The target is an acetyltransferase from Clostridium, with the sequence: MNLRLAKEKDLNFIIEMITIVKKHMIENDNDQWDEEYPDMETLRRDIINEDLYTIIEENDCMAIIAINKDQAPEYKNVQWKLDDKSPLVVHRLAVNPKFQGKGVAKTIMSFVDEKAKEQNCKSIRLDTYSKNKVAINLYERLGYSIVGEVYFRGKELPFKCFEKIVENFVC

The starting design is a minibinder of 74 residues: VSARALPLRAARRYAEHFLRFLERGAGTIYAPNDRNVVRIFKQLLEERDYEFEEERIESRFGEYVVVRARKRRR

Modelled complex:
């Protein structure tokens, strides 16, 4: 199970998986994602920028994650514990429901930890919707702390902001 | 660039989150350019005796209103 940069040839497999994920999320009372987001152009831009990683085995997309340095302006409203000028930021983590419960998300987040160390980031930042209880529990188990809330895309509930201090900078 | 407008109840909750952030010591708020959120936030600031200035910015995440606010001196 190897995480690699996605290529444009992967896009259709990724979109098919995202469609399944959106349906599964809605069925579990989570409307974080909808028909407008994430869309094909969002994912294509992530691929072109070399931000998007994927696990694809035997024509099945198992998971994606986007990793970069891009912070939404709302992140400036958050009192992050560490004043990090260049944190690593996680976006659009998705695991195909067919492969959930097999440690795929934990494996991906270990890769994120290694990327943060490689890039000398002091912290990792991300957010997830208040209704996404699975993601909230995952990040808490992985050592992330809730540090604030933001609102996105007209959703009525807040997104919880999470921060993890990279191990090399924990005294 | 069309005006977006959350329902009033959602917009008020959003604006109240910004006010709480200011009350904890922030001087600057980055608010999405939503007609109801911006209007209600400004109303809350006036009700609480804040002086404020605003600036519009464009980002890859959309258009934002940056509000710099502080309590009026007595």
């Amino acid at each position: 199970m190897n995480l690699r940069l996605a290529k444009e040839k992967d896009l259709n497999f990724i979109i098919e998986m995202i469609t399944i994920v959106k349906k599964h999320m809605i069925e579990n009372d989570n409307d974080q994602w909808d028909e407008e987001y994430p869309d094909m152009e969002t994912l294509r831009r992530d691929i072109i920028n070399e931000d998007l990683y994927t696990i694809i085995e035997e024509n099945d997309c198992m998971a994606i994650i986007a990793i970069n340095k891009d912070q939404a302006p709302e992140y400036k409203n958050v009192q992050w514990k560490l004043d990090d000028k260049s944190p690593l930021v996680v976006h659009r983590l998705a695991v195909n429901p067919k492969f959930q419960g097999k440690g795929v998300a934990k494996t991906i987040m270990s890769f994120v930890d290694e990327k943060a160390k490689e890039q000398n980031c002091k912290s990792i930042r991300l957010d997830t919707y208040s209704k996404n209880k699975v993601a909230i529990n995952l990040y808490e188990r992985l050592g992330y702390s809730i540090v604030g809330e933001v609102y996105f895309r007209g959703k009525e509930l807040p997104f919880k902001c999470f921060e993890k201090i990279v191990e090399n900078f924990v005294c | 660039v069309s005006a977006r407008a959350l329902p009033l109840r959602a917009a008020r909750r959003y604006a109240e989150h910004f006010l709480r952030f200011l009350e904890r010591g922030a001087g600057t708020i980055y608010a999405p350019n939503d007609r109801n959120v911006v209007r209600i936030f400004k109303q809350l600031l006036e009700e609480r005796d804040y002086e404020f200035e605003e600036e519009r910015i464009e980002s890859r995440f959309g258009e934002y209103v940056v509000v710099r606010a502080r309590k009026r001196r007595r």

The site spans two stretches of the target. In the first, binder R60 forms a salt bridge with target D70, binder F61 and Y64 together cover target D70 to E74, and binder Y30 and F21 meet the surface around target N77. In the second, a strand and loop running from target E149 to E156 receive binder L6, R13, Y14 and H17. All structures and binding effects described here are computed predictions, not experimental measurements. Each candidate carries one substitution and is compared with the working design, the best variant up to that point.

G27T leaves the predicted hold on the target far tighter than that of the starting design. Neither residue at this loop position keeps a steady contact with the target. Elsewhere, binder R13 comes to rest against target Y151, binder Y14 trades a hydrogen bond to the backbone of target Y151 for one to G154, and binder F21 leaves target V78 and Q79. Threonine may restrict a flexible loop and so adjust how the binder sits. The substitution is carried forward.

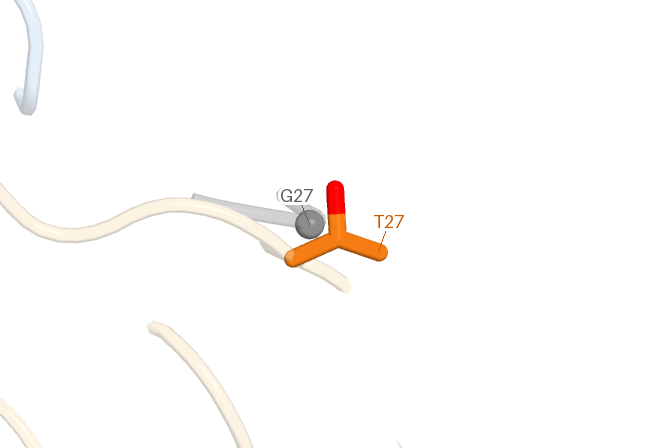
G27T is shown with the old residue in gray and the new in orange; target residues, blue in other close-ups, are too distant to be drawn. Each close-up shows one of several predicted models, with close polar atoms joined by dashes; the discussion ignores those that don't recur across predictions.

S59E, in a binder loop, is predicted to disfavor binding strongly. The serine only grazes target P73, and with glutamate the binder cannot be placed reliably. A longer, charged side chain may be hard to accommodate so close to the interface, although the contacts do not establish a cause.

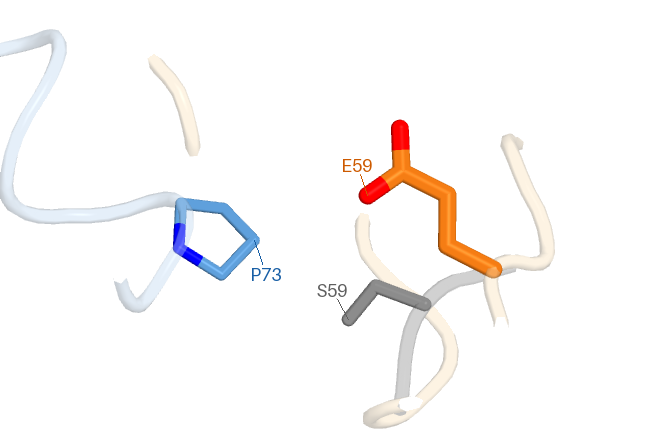
S59E is shown near target P73, with the variant laid onto the earlier design's pose.

The Y14I candidate is expected to engage the target less strongly than the working design does. From the first binder helix, tyrosine lies against target Y151 and G154 and hydrogen bonds to the backbone of F152, G154 and K155. Isoleucine retains only the Y151 contact, and binder R13 and H17 also lose packing. New contacts from binder L6, P7 and A10 apparently cannot replace a side chain that both reaches the target loop and bonds to it.

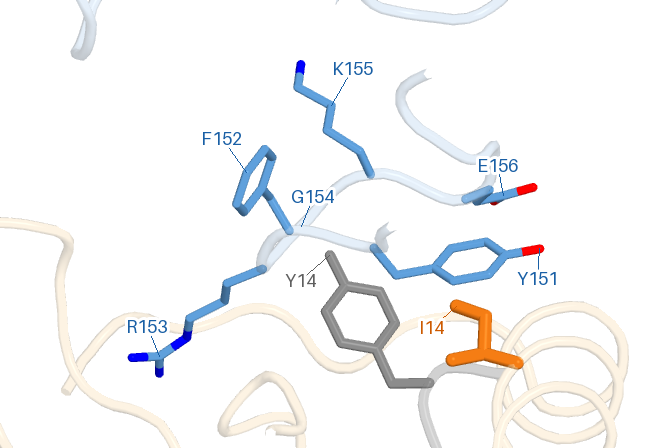
Y14I is shown beside target residues Y151 to E156.

F61K produces much looser modelled binding than the working design. The phenylalanine, in a binder loop, spreads across target D70, Q71, A72 and P73. Lysine touches only the last two and brings its positive charge close to target R92, so lost packing and repulsion probably both contribute.

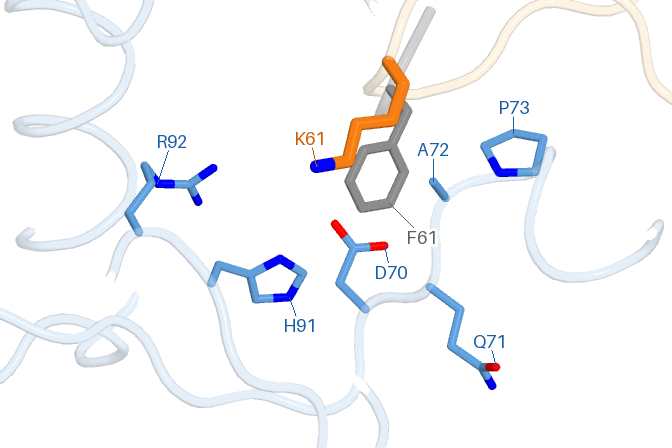
F61K is shown with target D70 to P73, H91 and R92.

Carrying I29Y, the computed complex appears about as stable as that of the working design. On the first binder strand, isoleucine just brushes target N77, whereas tyrosine packs against it. Meanwhile, binder Y14 loses its hydrogen bonds to the backbone of target F152 and G154 and regains the one to Y151. These changes may cancel, and I29 is retained.

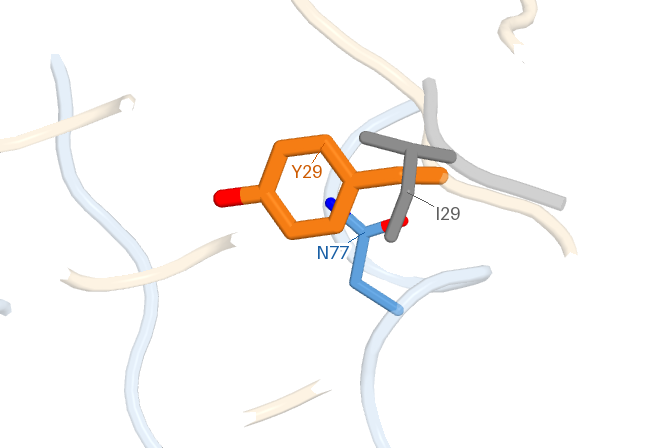
I29Y is shown next to target N77.

Y64L renders the binder far less potent in predicted binding. Tyrosine, on the third binder strand, rests on target P73 and E74 and hydrogen bonds to E74. The leucine candidate has no dependable pose, plausibly because it offers neither a flat ring to the proline nor a hydroxyl to the glutamate.

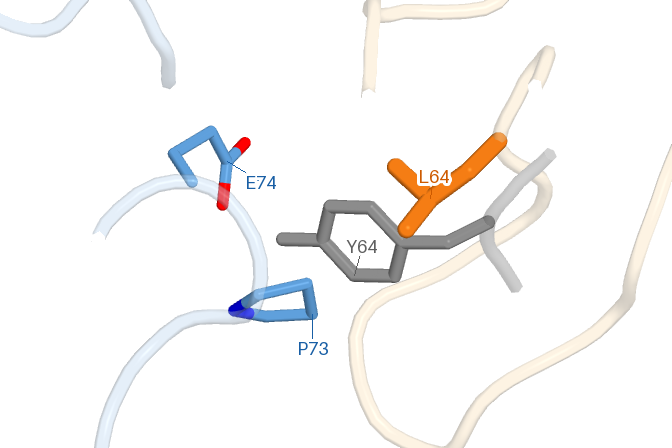
Y64L is shown with target P73 and E74.

Y30A leaves the modelled hold on the target much looser. On the first binder strand, tyrosine contacts target P73 and K76 while its backbone hydrogen bonds to N77. Alanine preserves that bond and the P73 contact but falls short of K76, which suggests that the backbone bond needs the support of a substantial side chain.

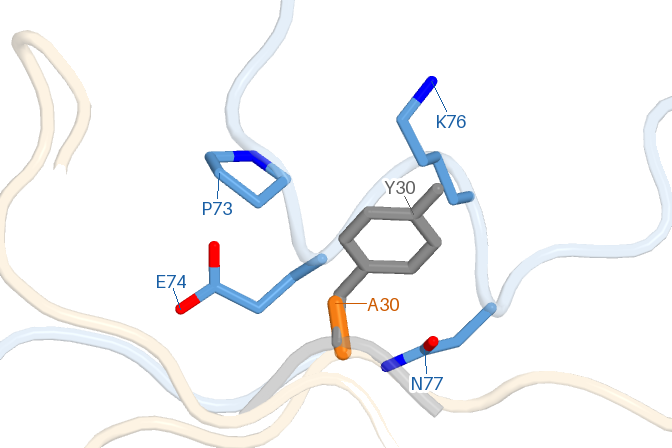
Y30A is shown with target P73, E74, K76 and N77.

I29Q disfavors predicted binding relative to the working design. Glutamine packs against target N77, which isoleucine scarcely reaches, so the contacts do not explain the decline. Since tyrosine is tolerated here, the strand may prefer a largely hydrophobic residue.

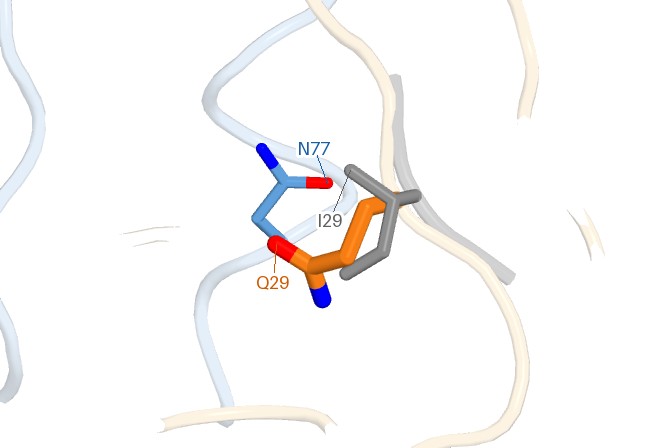
I29Q is shown next to target N77.

The H17W candidate is predicted to engage the target far less strongly than the working design does. Histidine, on the first binder helix, fits against target E149 and Y151, whereas tryptophan yields no trustworthy arrangement of the complex. Its double ring may be too large for the space beside the target strand.

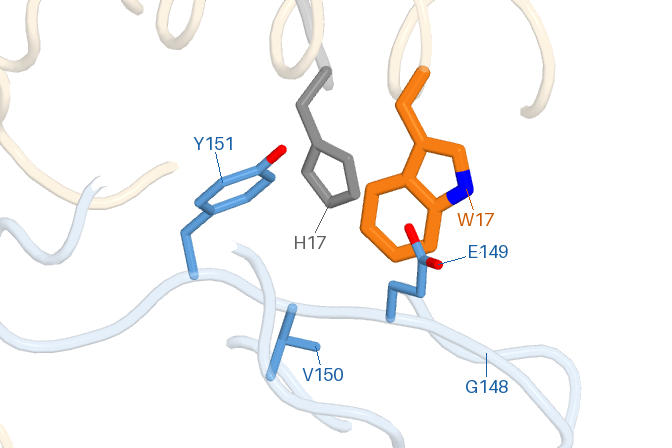
H17W is shown beside target residues G148 to Y151.

L6E produces far looser computed binding. Leucine, in a loop near the binder's N terminus, lies on target G154, while glutamate finds no lasting partner. Binder Y14 also loses its hydrogen bonds to the backbone of target F152 and G154, and binder R13 no longer packs against target E156. A nonpolar residue here probably helps seat the target loop against the binder helix.

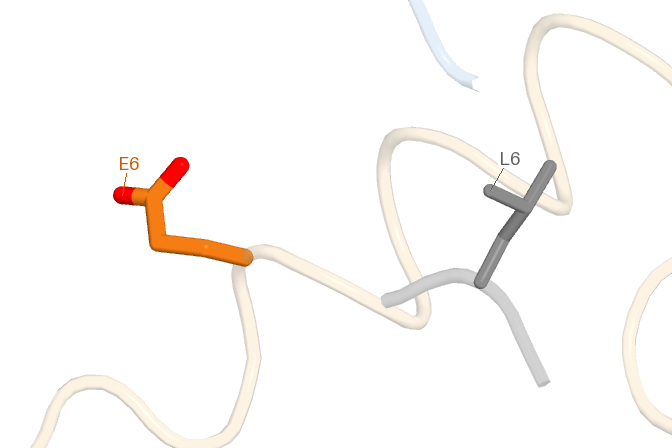
L6E is shown with the old binder laid onto the new pose and no target residue near enough to draw.

With Y30E, the modelled complex appears less stable than that of the working design. Glutamate keeps the tyrosine's contacts with target P73 and K76 and the backbone bond to N77, and adds a salt bridge to K76. Reaching K76 may explain why it costs less than alanine, but the charge pair seems an incomplete replacement for an aromatic surface.

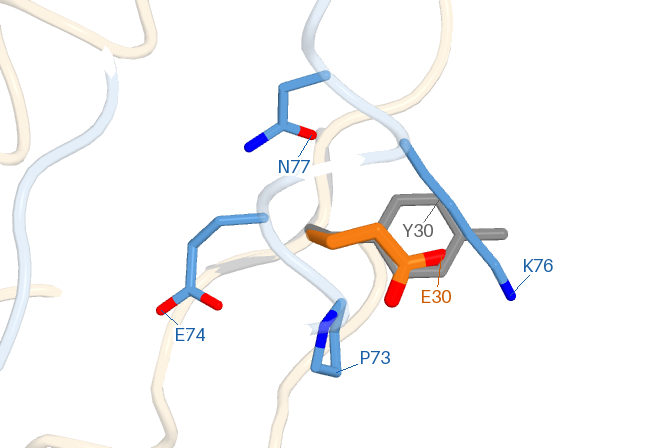
Y30E is shown with target P73, E74, K76 and N77.

Y14W is expected to render the binder much less potent at binding the target. Tryptophan keeps the contact with target Y151 and packs against F152 and K155 in place of G154, but of the tyrosine's hydrogen bonds only that to the K155 backbone survives. As with isoleucine, binder R13 loses its packing on target Y151 and E156. The position appears to depend on the particular shape and hydroxyl of tyrosine.

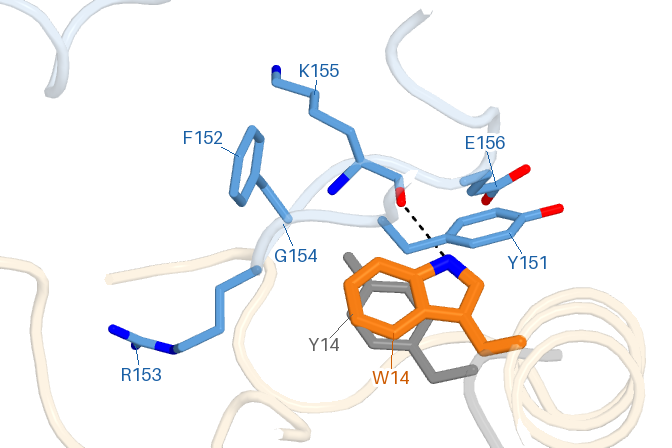
Y14W is shown beside target residues Y151 to E156.

Y64M leaves the predicted hold far looser than that of the working design. Like leucine, methionine gives no reliable pose to compare with the tyrosine's fit on target P73 and E74. Hydrophobic character, whether branched or flexible, thus seems insufficient, although neither candidate separates the role of the ring from that of the hydroxyl.

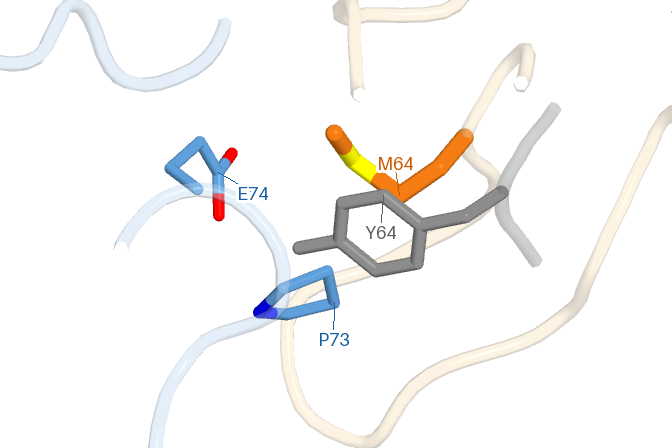
Y64M is shown with target P73 and E74.

Y30D strongly disfavors modelled binding. The placement of this candidate is uncertain, so the fate of the contacts with target P73, K76 and N77 is unknown. Aspartate has the charge of glutamate on a shorter chain, and its larger penalty, shared with alanine, is consistent with a need for reach at this position.

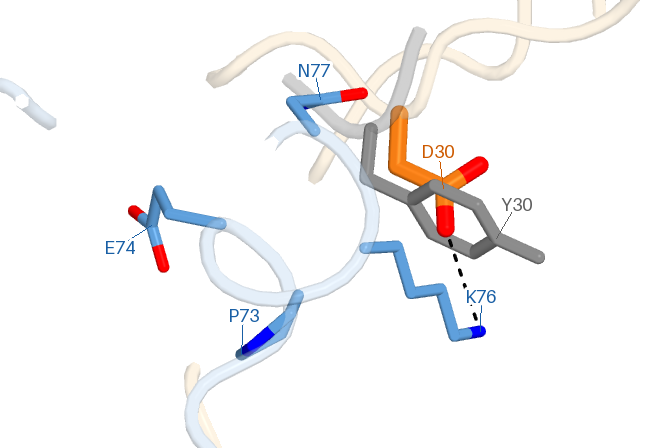
Y30D is shown with target P73, E74, K76 and N77.

The R56K candidate is predicted to engage the target more strongly than the working design does. Neither arginine nor lysine at this position on the second binder strand makes a persistent target contact. A hydrogen bond to the backbone of target K155 passes from binder Y14 to binder R13, but this exchange does not clearly explain the gain. R56K joins G27T in the working design.

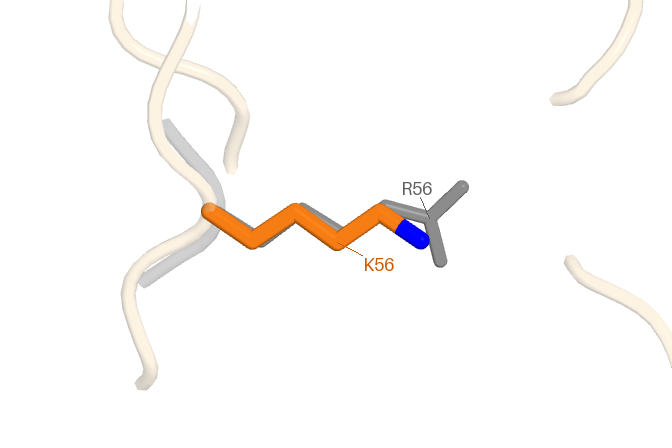
R56K is shown with no target residue near enough to draw.

F21L produces tighter predicted binding than this updated working design. On the first binder helix, leucine lies against target N77 just as phenylalanine does, while binder R13 gives up its hydrogen bond to the backbone of target K155. The smaller side chain may fit more easily, though the contacts offer no direct explanation. The substitution is kept.

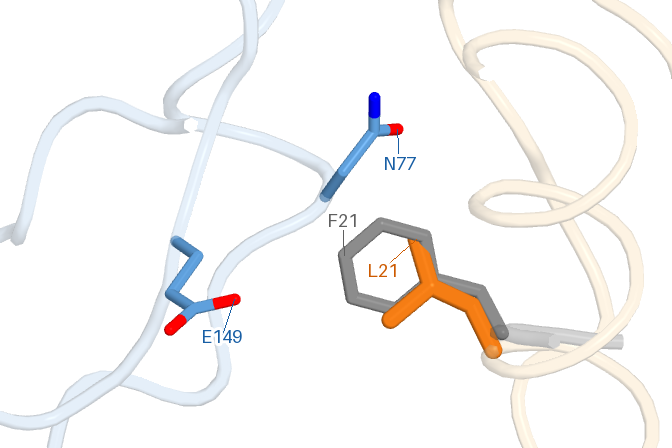
F21L is shown with target N77 and E149.

The best design overall combines G27T, R56K and F21L. It has a confidently modelled interface and is predicted to bind far better than the starting design. Its sequence is: VSARALPLRAARRYAEHFLRLLERGATTIYAPNDRNVVRIFKQLLEERDYEFEEEKIESRFGEYVVVRARKRRR

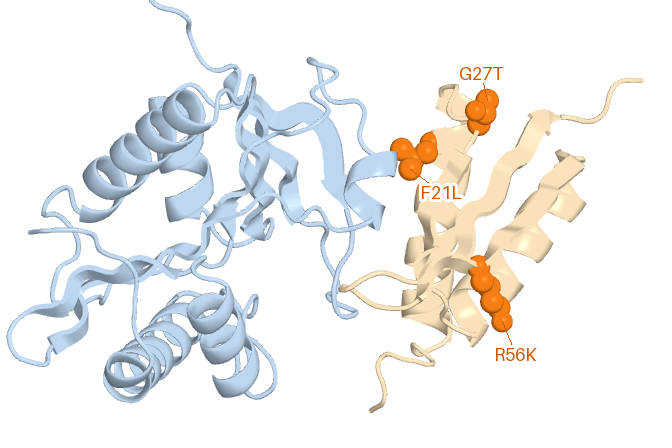
The whole final complex is shown with the target in pale blue, the binder in pale orange and the side chains changed by F21L, G27T and R56K as orange spheres.

Taken together, the predictions favor a binder that surrounds target P73 with aromatic side chains: F61 across target D70 to P73, Y64 with a hydrogen bond to target E74, and Y30 extending to target K76 while its backbone bonds to N77. Binder R60 adds a salt bridge to target D70, though it also lies near the like charge of target R45 and is never varied. Along target E149 to E156, the predictions favor a nonpolar L6, a compact H17 and a tyrosine at position 14 that bonds to the loop backbone, with binder R13 packed alongside. They also prefer leucine to phenylalanine at binder position 21 and, away from direct contact, threonine at 27 and lysine at 56.

The substitutions to avoid, on the same predicted basis, are those that remove the ring at binder positions 14, 30, 61 or 64, enlarge 14 or 17 to tryptophan, or introduce glutamate at 6 or 59 or glutamine at 29. An added contact or salt bridge does not by itself improve modelled binding to this target, which appears to depend more on side chains of the appropriate length and shape.